Side-chain substitutions in a nanobody directed at a Clonostachys thioredoxin domain-containing protein

The target was a thioredoxin domain-containing protein from Clonostachys, represented by this sequence: MPVRNITSEDAFDNLLVENRVAVIEFYSSTSGSCRAIASVFAHCSDWEKFHAVSFFRVDAGELPQLSEHRGVTAMPTFQLYVGGDKVDEIKGSNQTALVGLIEAVL

The starting nanobody, numbered sequentially along its chain, was: QVQLVESGGGLVQAGGSLRLSCAVSGRTSSIRVTGWFRQAPGKEREFVAGILRFNGKTYVADSAKGRFTISRDNAKNSVYLQMDSLKPEDTALYYCAAAPRYYFGDIYSEEDFDYWGQGTQVTVSS

Structure prediction before any mutation:
């Protein structure tokens, strides 16, 4: 499933209600480490074994107050939401940690 | 390579309290859920309580609600079960268990957990 861009706080609130399991990348368009791991995140979103997981991205520069409210303190940050609750997160561009985060809900 | 060691079991009178400890060692960074199960003689091992590593959310079985509290100390890699208002039916071998995965059903079962301790006996006399 393609990664969906979230561009408003209302859309963010809706994704939490509409998706039982969501993985959300908070990124900065000016970060090289965010660019490097974005292709891995997109590849995960197309992986058959993750078909029950919904994948989203938030540009933290476009939504700084949302990012701060959600506890984003480093770029990139990946957050796992289940039933609208944040149940896990990782910070930084570690590919193995990202795959492990998504695998934790299977 | 995760090891779990329980302690704090013993003999206690009904209405009393015990605190169980579970020391977690080895590759602890992969652990996402730690919990307690118990097995009374002749019965199936049943879920008692669990705690999520990241957000500290707790799950407590109905038989233990209001009486048992699960908590943790991240610095010591330890998880605790405070058992208050103990009843003779709480008598069991108590096991610590851990998993690298989340389960989001209403009931945790023993198949959801990868790592197990050897157990600590709790005996509640009437």
């Amino acid at each position: 499933m393609p990664v969906r861009n979230i561009t408003s706080e209302d859309a963010f609130d809706n994704l939490l209600v509409e998706n039982r399991v969501a993985v959300i990348e908070f990124y900065s368009s000016t970060s090289g480490s965010c660019r490097a791991i974005a292709s891995v995140f997109a590849h995960c979103s197309d992986w058959e074994k993750f078909h029950a997981v919904s994948f989203f991205r938030v540009d933290a520069g476009e939504l700084p107050q949302l990012s701060e409210h959600r506890g984003v303190t480093a770029m990139p940050t990946f957050q796992l939401y289940v039933g609208g609750d944040k149940v896990d997160e990782i910070k930084g561009s570690n590919q193995t940690a990202l795959v492990g985060l998504i695998e934790a809900v299977l | 390579q995760v090891q779990l060691v329980e302690s704090g079991g013993g003999l206690v009178q009904a209405g009393g309290s015990l605190r169980l400890s579970c020391a977690v060692s080895g590759r602890t960074s992969s652990i996402r859920v730690t919990g307690w199960f118990r097995q009374a003689p002749g019965k199936e091992r049943e879920f008692v309580a669990g705690i999520l590593r990241f957000n500290g959310k707790t799950y407590v079985a109905d038989s233990a609600k209001g009486r048992f509290t699960i908590s943790r100390d991240n610095a010591k890699n330890s998880v605790y079960l405070q058992m208050d208002s103990l009843k003779p039916e709480d008598t069991a071998l108590y096991y610590c268990a851990a998993a690298p995965r989340y389960y989001f059903g209403d009931i945790y079962s023993e198949e959801d957990f990868d790592y197990w301790g050897q157990g600590t006996q709790v005996t509640v006399s009437s």

All structures and effects on binding were predicted computationally, and none was measured.

The first candidate carried Y102W in CDR3. The binder's Tyr102 lay against target Leu80, Asp88 and Ala104, hydrogen-bonded to Asp88 and the Val87 backbone, and shared a main-chain hydrogen bond with Ala104. The modelled interface deteriorated sharply, leaving no reliable placement for the nanobody. The bulkier indole probably fitted this closely surrounded site poorly.

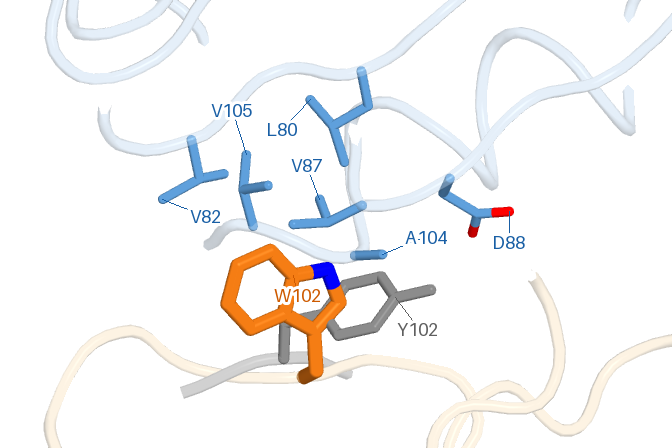
Y102W is shown with the old side chain in gray, the new one in orange, and target residues including Leu80, Val87, Asp88 and Ala104 in blue. Only one of the repeated predictions is pictured each time, with dashes for its possible hydrogen bonds; the description keeps to bonds found in a majority of the models.

The next candidate, I31V+V33T+F113Y, altered two CDR1 residues and one in CDR3, none in regular contact with the target. Relative to the starting design, still the current lead, the modelled interface deteriorated. The new residues made no consistent contacts either, so direct interactions did not explain the loss.

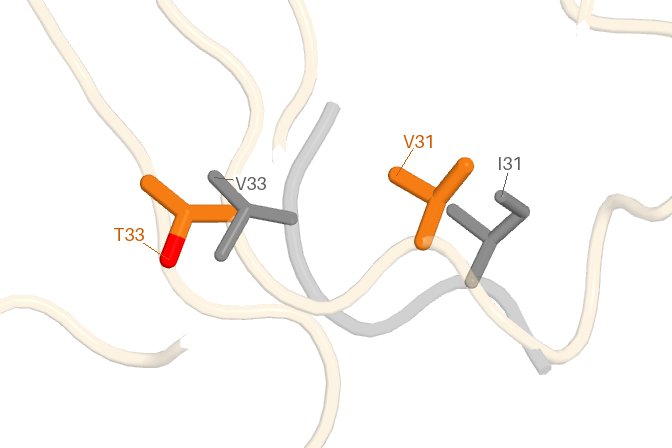
I31V+V33T is shown, with no target residue near enough to be drawn.

In CDR2, F54L replaced a ring that rested along the target strand from Lys86 to Glu89. A large deterioration of the modelled interface followed, and the binding mode became uncertain. Leucine preserved hydrophobicity, which suggested that the breadth and flatness of phenylalanine mattered for covering the strand.

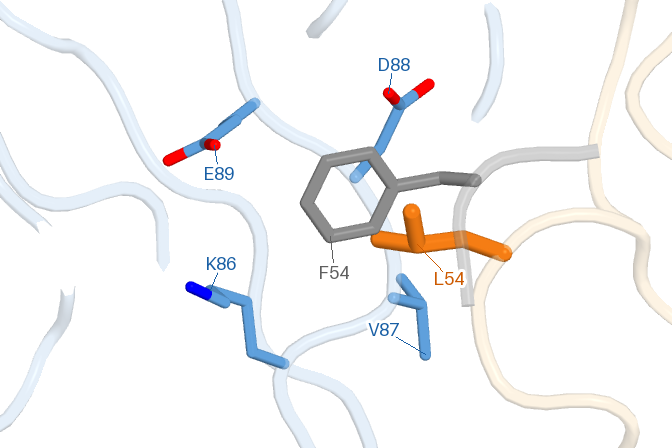
F54L is shown beside target Lys86, Val87, Asp88 and Glu89.

R32Y removed a CDR1 arginine that formed a salt bridge with target Asp88 and touched Ala104. The modelled interface deteriorated severely. No dependable complex emerged, plausibly because tyrosine offered the aspartate no opposite charge.

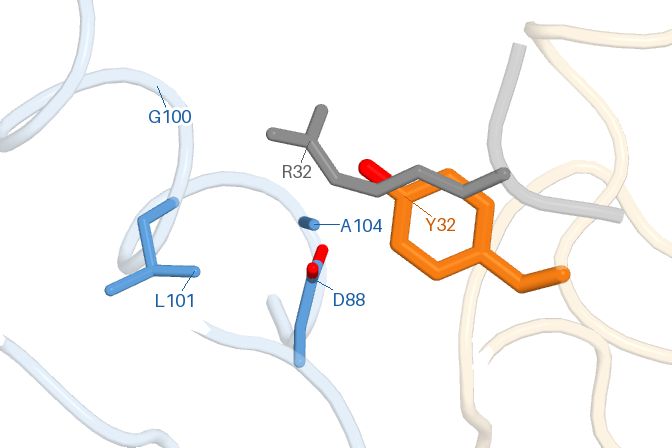
R32Y is shown with target Asp88, Gly100, Leu101 and Ala104.

R32G+F54L+F104T changed the same arginine and phenylalanine together with CDR3 Phe104, which sat against target Val82 and Val87. Here too the modelled interface deteriorated greatly, and the nanobody could not be placed with confidence. F54L had been very damaging alone, so the effects of its companions could not be read.

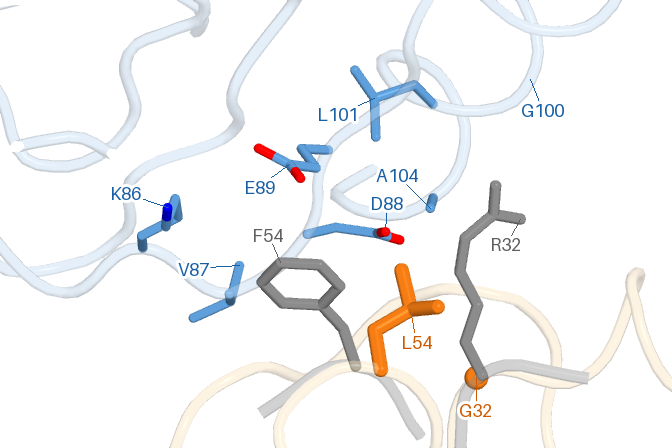
R32G+F54L is shown with the variant laid onto the lead's pose, near target Lys86 to Glu89 and Ala104.

R101S shortened a CDR3 arginine whose only steady partner was target Ala104. The modelled interface deteriorated markedly, with no well-defined arrangement of the two chains. Serine may have been too short to maintain the packing, although the lost positive charge could also have contributed.

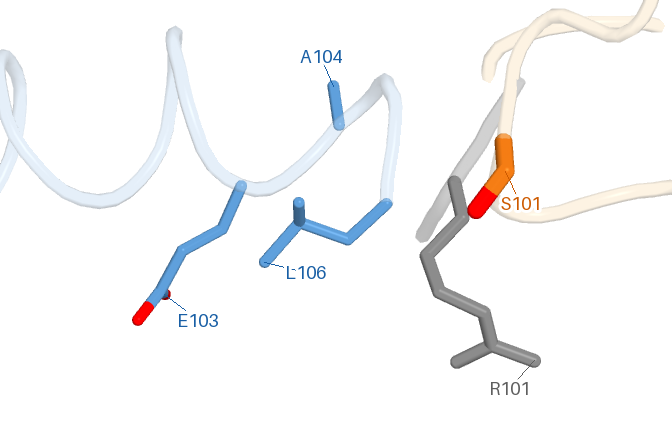
R101S is shown with target Glu103, Ala104 and Leu106.

F104Y added a hydroxyl to the binder ring that contacted target Val82 and Val87. This candidate's modelled interface deteriorated. Tyr104 touched target Val21 instead and hydrogen-bonded through its backbone to Arg20. The polar group was perhaps unwelcome beside the two original valines, and the new contacts apparently did not compensate for leaving them.

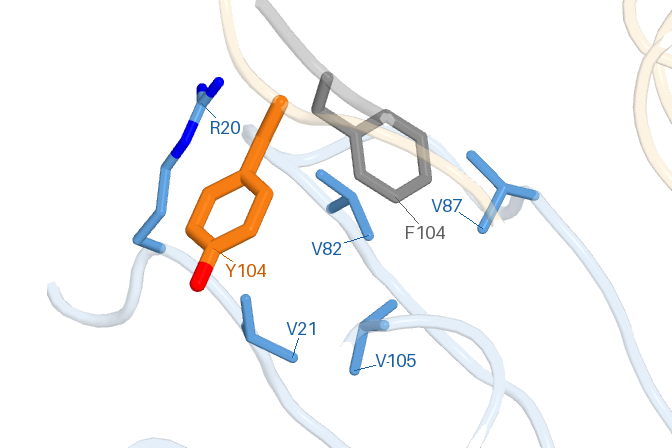
F104Y is shown among target Arg20, Val21, Val82, Val87 and Val105.

Y102N put a small amide in place of the tyrosine that engaged target Leu80, Val87, Asp88 and Ala104. The deterioration of the modelled interface was large, and no trustworthy contacts could be assigned. Asparagine could form hydrogen bonds, but probably brought too little nonpolar surface to this partly hydrophobic site.

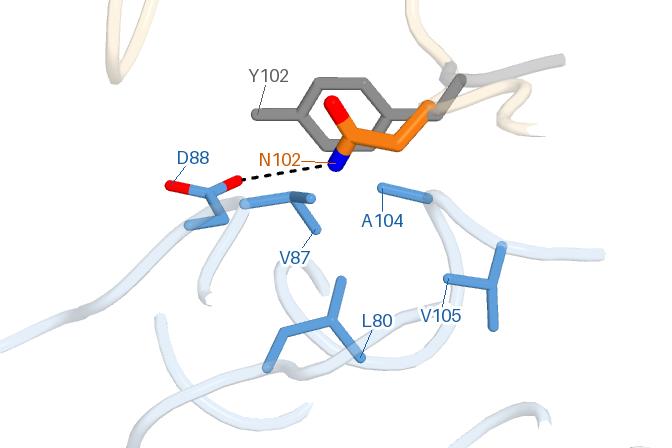
Y102N is shown with target Leu80, Val87, Asp88, Ala104 and Val105.

With R32Q, the binder's salt-bridge partner for target Asp88 became a neutral, polar residue. The modelled interface deteriorated steeply and the docking was unresolved. Since neither glutamine nor tyrosine could stand in for arginine, its charge and reach were the likely requirements.

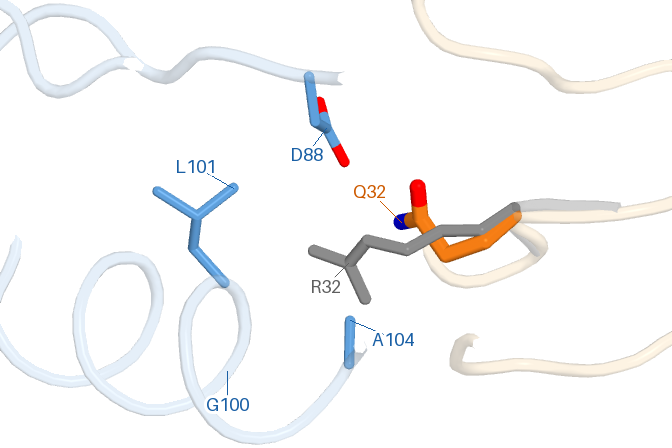
R32Q is shown with the variant superposed on the lead's pose, beside target Asp88, Gly100, Leu101 and Ala104.

K57I replaced the CDR2 lysine that paired with target Asp85. The modelled interface deteriorated, though less than with the substitutions at binder position 32. Ile57 still touched Asp85, but a hydrocarbon beside a carboxylate was presumably a poor exchange for a salt bridge.

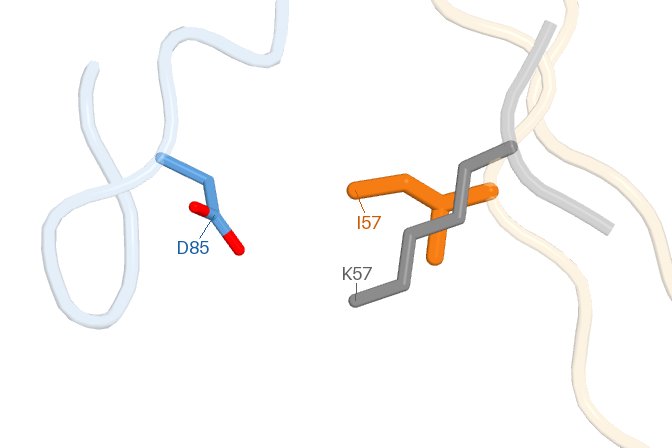
K57I is shown next to target Asp85.

F54N introduced a short polar side chain where the binder's phenylalanine covered target Lys86 to Glu89. The result was a severe deterioration of the modelled interface, with no settled binding mode. Taken with F54L, this pointed to a need for the aromatic ring, as smaller residues fared badly whether polar or nonpolar.

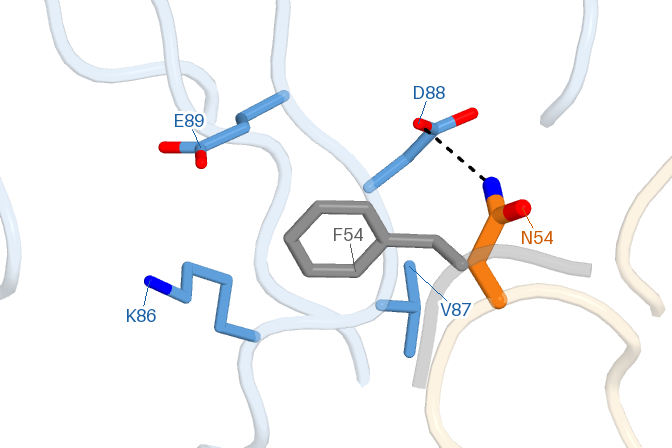
F54N is shown along target Lys86, Val87, Asp88 and Glu89.

Y102N+F104L removed two CDR3 rings, the first contacting target Leu80, Val87, Asp88 and Ala104, the second Val82 and Val87. The modelled interface deteriorated heavily and gave no credible geometry. Y102N alone could account for this, leaving the effect of Leu104 unknown.

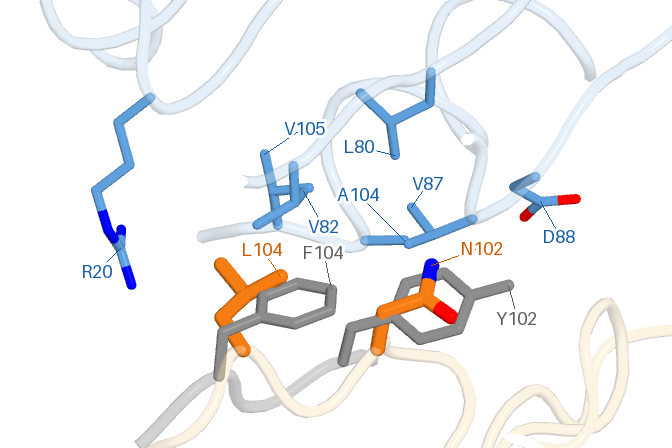
Y102N+F104L is shown with target residues including Leu80, Val82, Val87, Asp88 and Ala104.

Y103R changed a CDR3 tyrosine that had no persistent contact with the target. The modelled interface improved, and this candidate became the current lead. Arg103 hydrogen-bonded to the backbone of Leu106, at the end of the target chain. Its long, flexible side chain probably reached an acceptor that tyrosine could not.

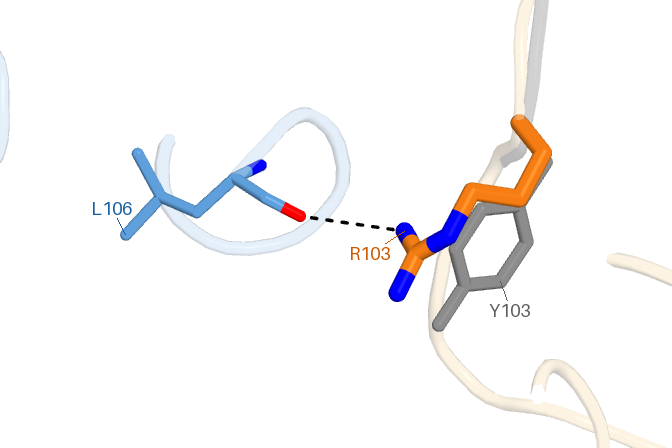
Y103R is shown near target Leu106.

R101K+F104P+G105D was then made in that background, where the binder's Arg101 touched target Ala104, its Phe104 touched Val82, and its Gly105 had no regular partner. The modelled interface improved substantially, and all three substitutions were carried forward. Lys101 retained the contact with Ala104, Pro104 lay against target Val105, and the backbones of Pro104 and Asp105 both hydrogen-bonded to target Arg20. Elsewhere, binder Leu52 and Tyr102 gained packing against Val87, and Lys57 recovered its salt bridge to Asp85, which the preceding lead had lacked. The bond from Arg103 to target Leu106 disappeared. Proline may have restrained the loop in a shape that presented its backbone to Arg20, but no single substitution could be credited.

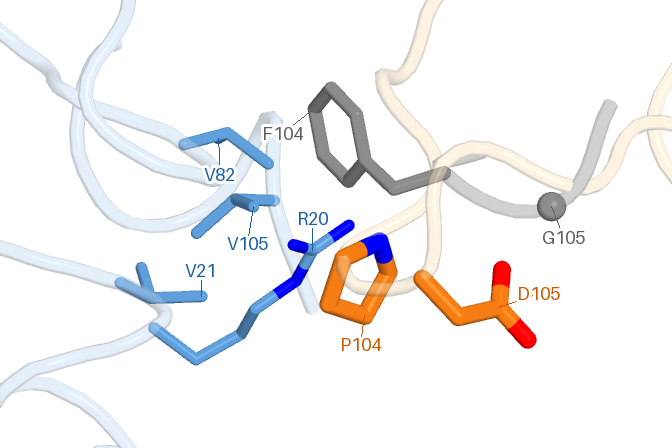
F104P+G105D is shown with target Arg20, Val21, Val82 and Val105.

L52W+Y102R altered two binder residues that now rested on target Val87, with Tyr102 also keeping its contacts to Leu80, Asp88 and Ala104. Against the current lead, the modelled interface deteriorated drastically, and the nanobody's position became unreliable. Tryptophan might have crowded the strand, or arginine might have put a charge among nonpolar residues; the two effects were not separated.

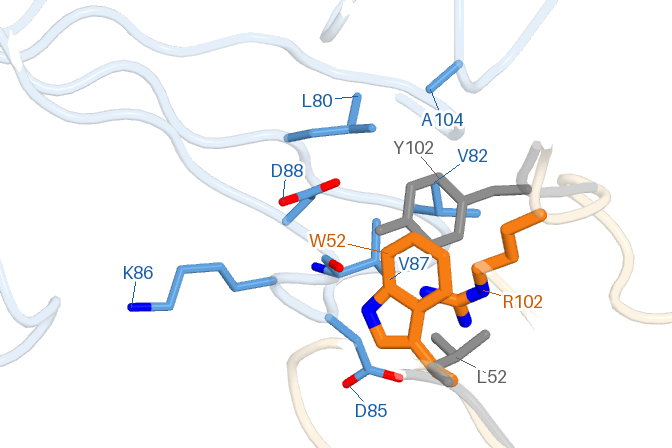
L52W+Y102R is shown with the variant laid onto the lead's pose, near target Leu80, Val82, Asp85 to Asp88 and Ala104.

Y102I+D106E replaced the same tyrosine and lengthened CDR3 Asp106, which formed a salt bridge with target Arg20. The modelled interface improved, making this the current lead. Ile102 kept the packing against Val87 and the main-chain bond with Ala104, while giving up the tyrosine's other contacts. Glu106 maintained the salt bridge and reached target Val82, although it also approached the like charge of Asp85, and Pro104 gained contact with target Val21. Tyrosine was thus dispensable in this background. A compact hydrophobic residue may have suited position 102 better than the bulky, polar or charged alternatives, but the gain could equally have come from Glu106.

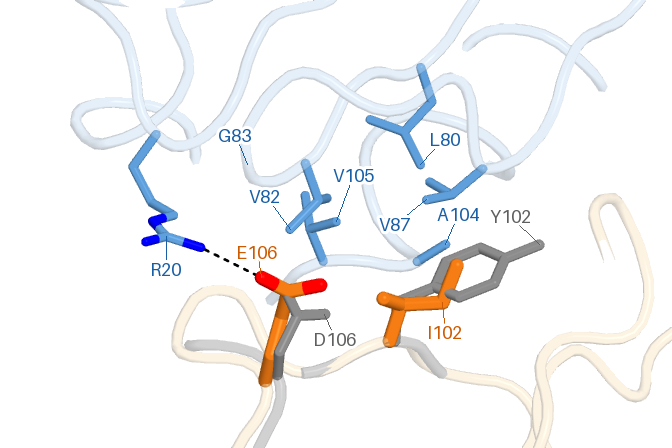
Y102I+D106E is shown with target residues including Arg20, Val82, Val87 and Ala104.

The best design overall carried R101K+Y102I+Y103R+F104P+G105D+D106E, all in CDR3. Its modelled interface was confidently predicted and greatly improved over the start, and its sequence was: QVQLVESGGGLVQAGGSLRLSCAVSGRTSSIRVTGWFRQAPGKEREFVAGILRFNGKTYVADSAKGRFTISRDNAKNSVYLQMDSLKPEDTALYYCAAAPKIRPDEIYSEEDFDYWGQGTQVTVSS

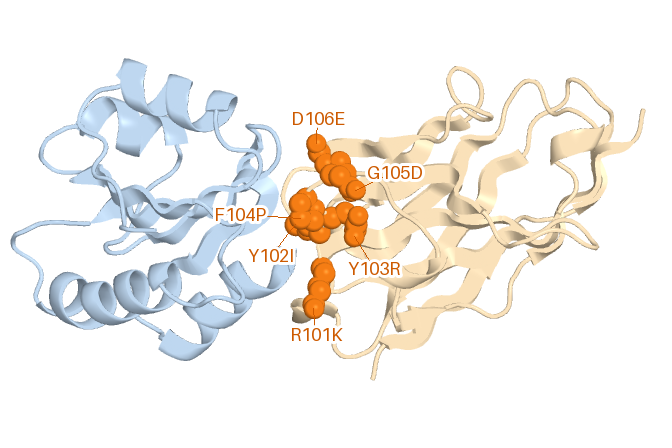
The whole final complex is shown with the target in pale blue, the binder in pale orange, and side chains differing from the start as orange spheres.

Taken together, the predictions favored a binder that covered the target strand from Asp85 to Glu89 and met both of its aspartates with positive charge, Arg32 at Asp88 and Lys57 at Asp85. They also favored a flat aromatic ring at binder position 54, accompanied in the best design by Leu52 against target Val87 and Asn55 bonded to the Lys86 backbone. In CDR3, the preferred combination was a long basic residue at 101 beside target Ala104, a hydrophobic residue of moderate size at 102 with its main-chain bond intact, proline at 104 against target Val21 and Val105, and an acid at 106 facing target Arg20. Arginine was preferred to tyrosine at 103, though its contact did not persist. Several of these CDR3 residues arrived together and were supported only as a set. The predictions disfavored neutral replacements at binder positions 32 and 57, loss of the ring at 54, serine at 101, tryptophan or asparagine at 102, and tyrosine at 104.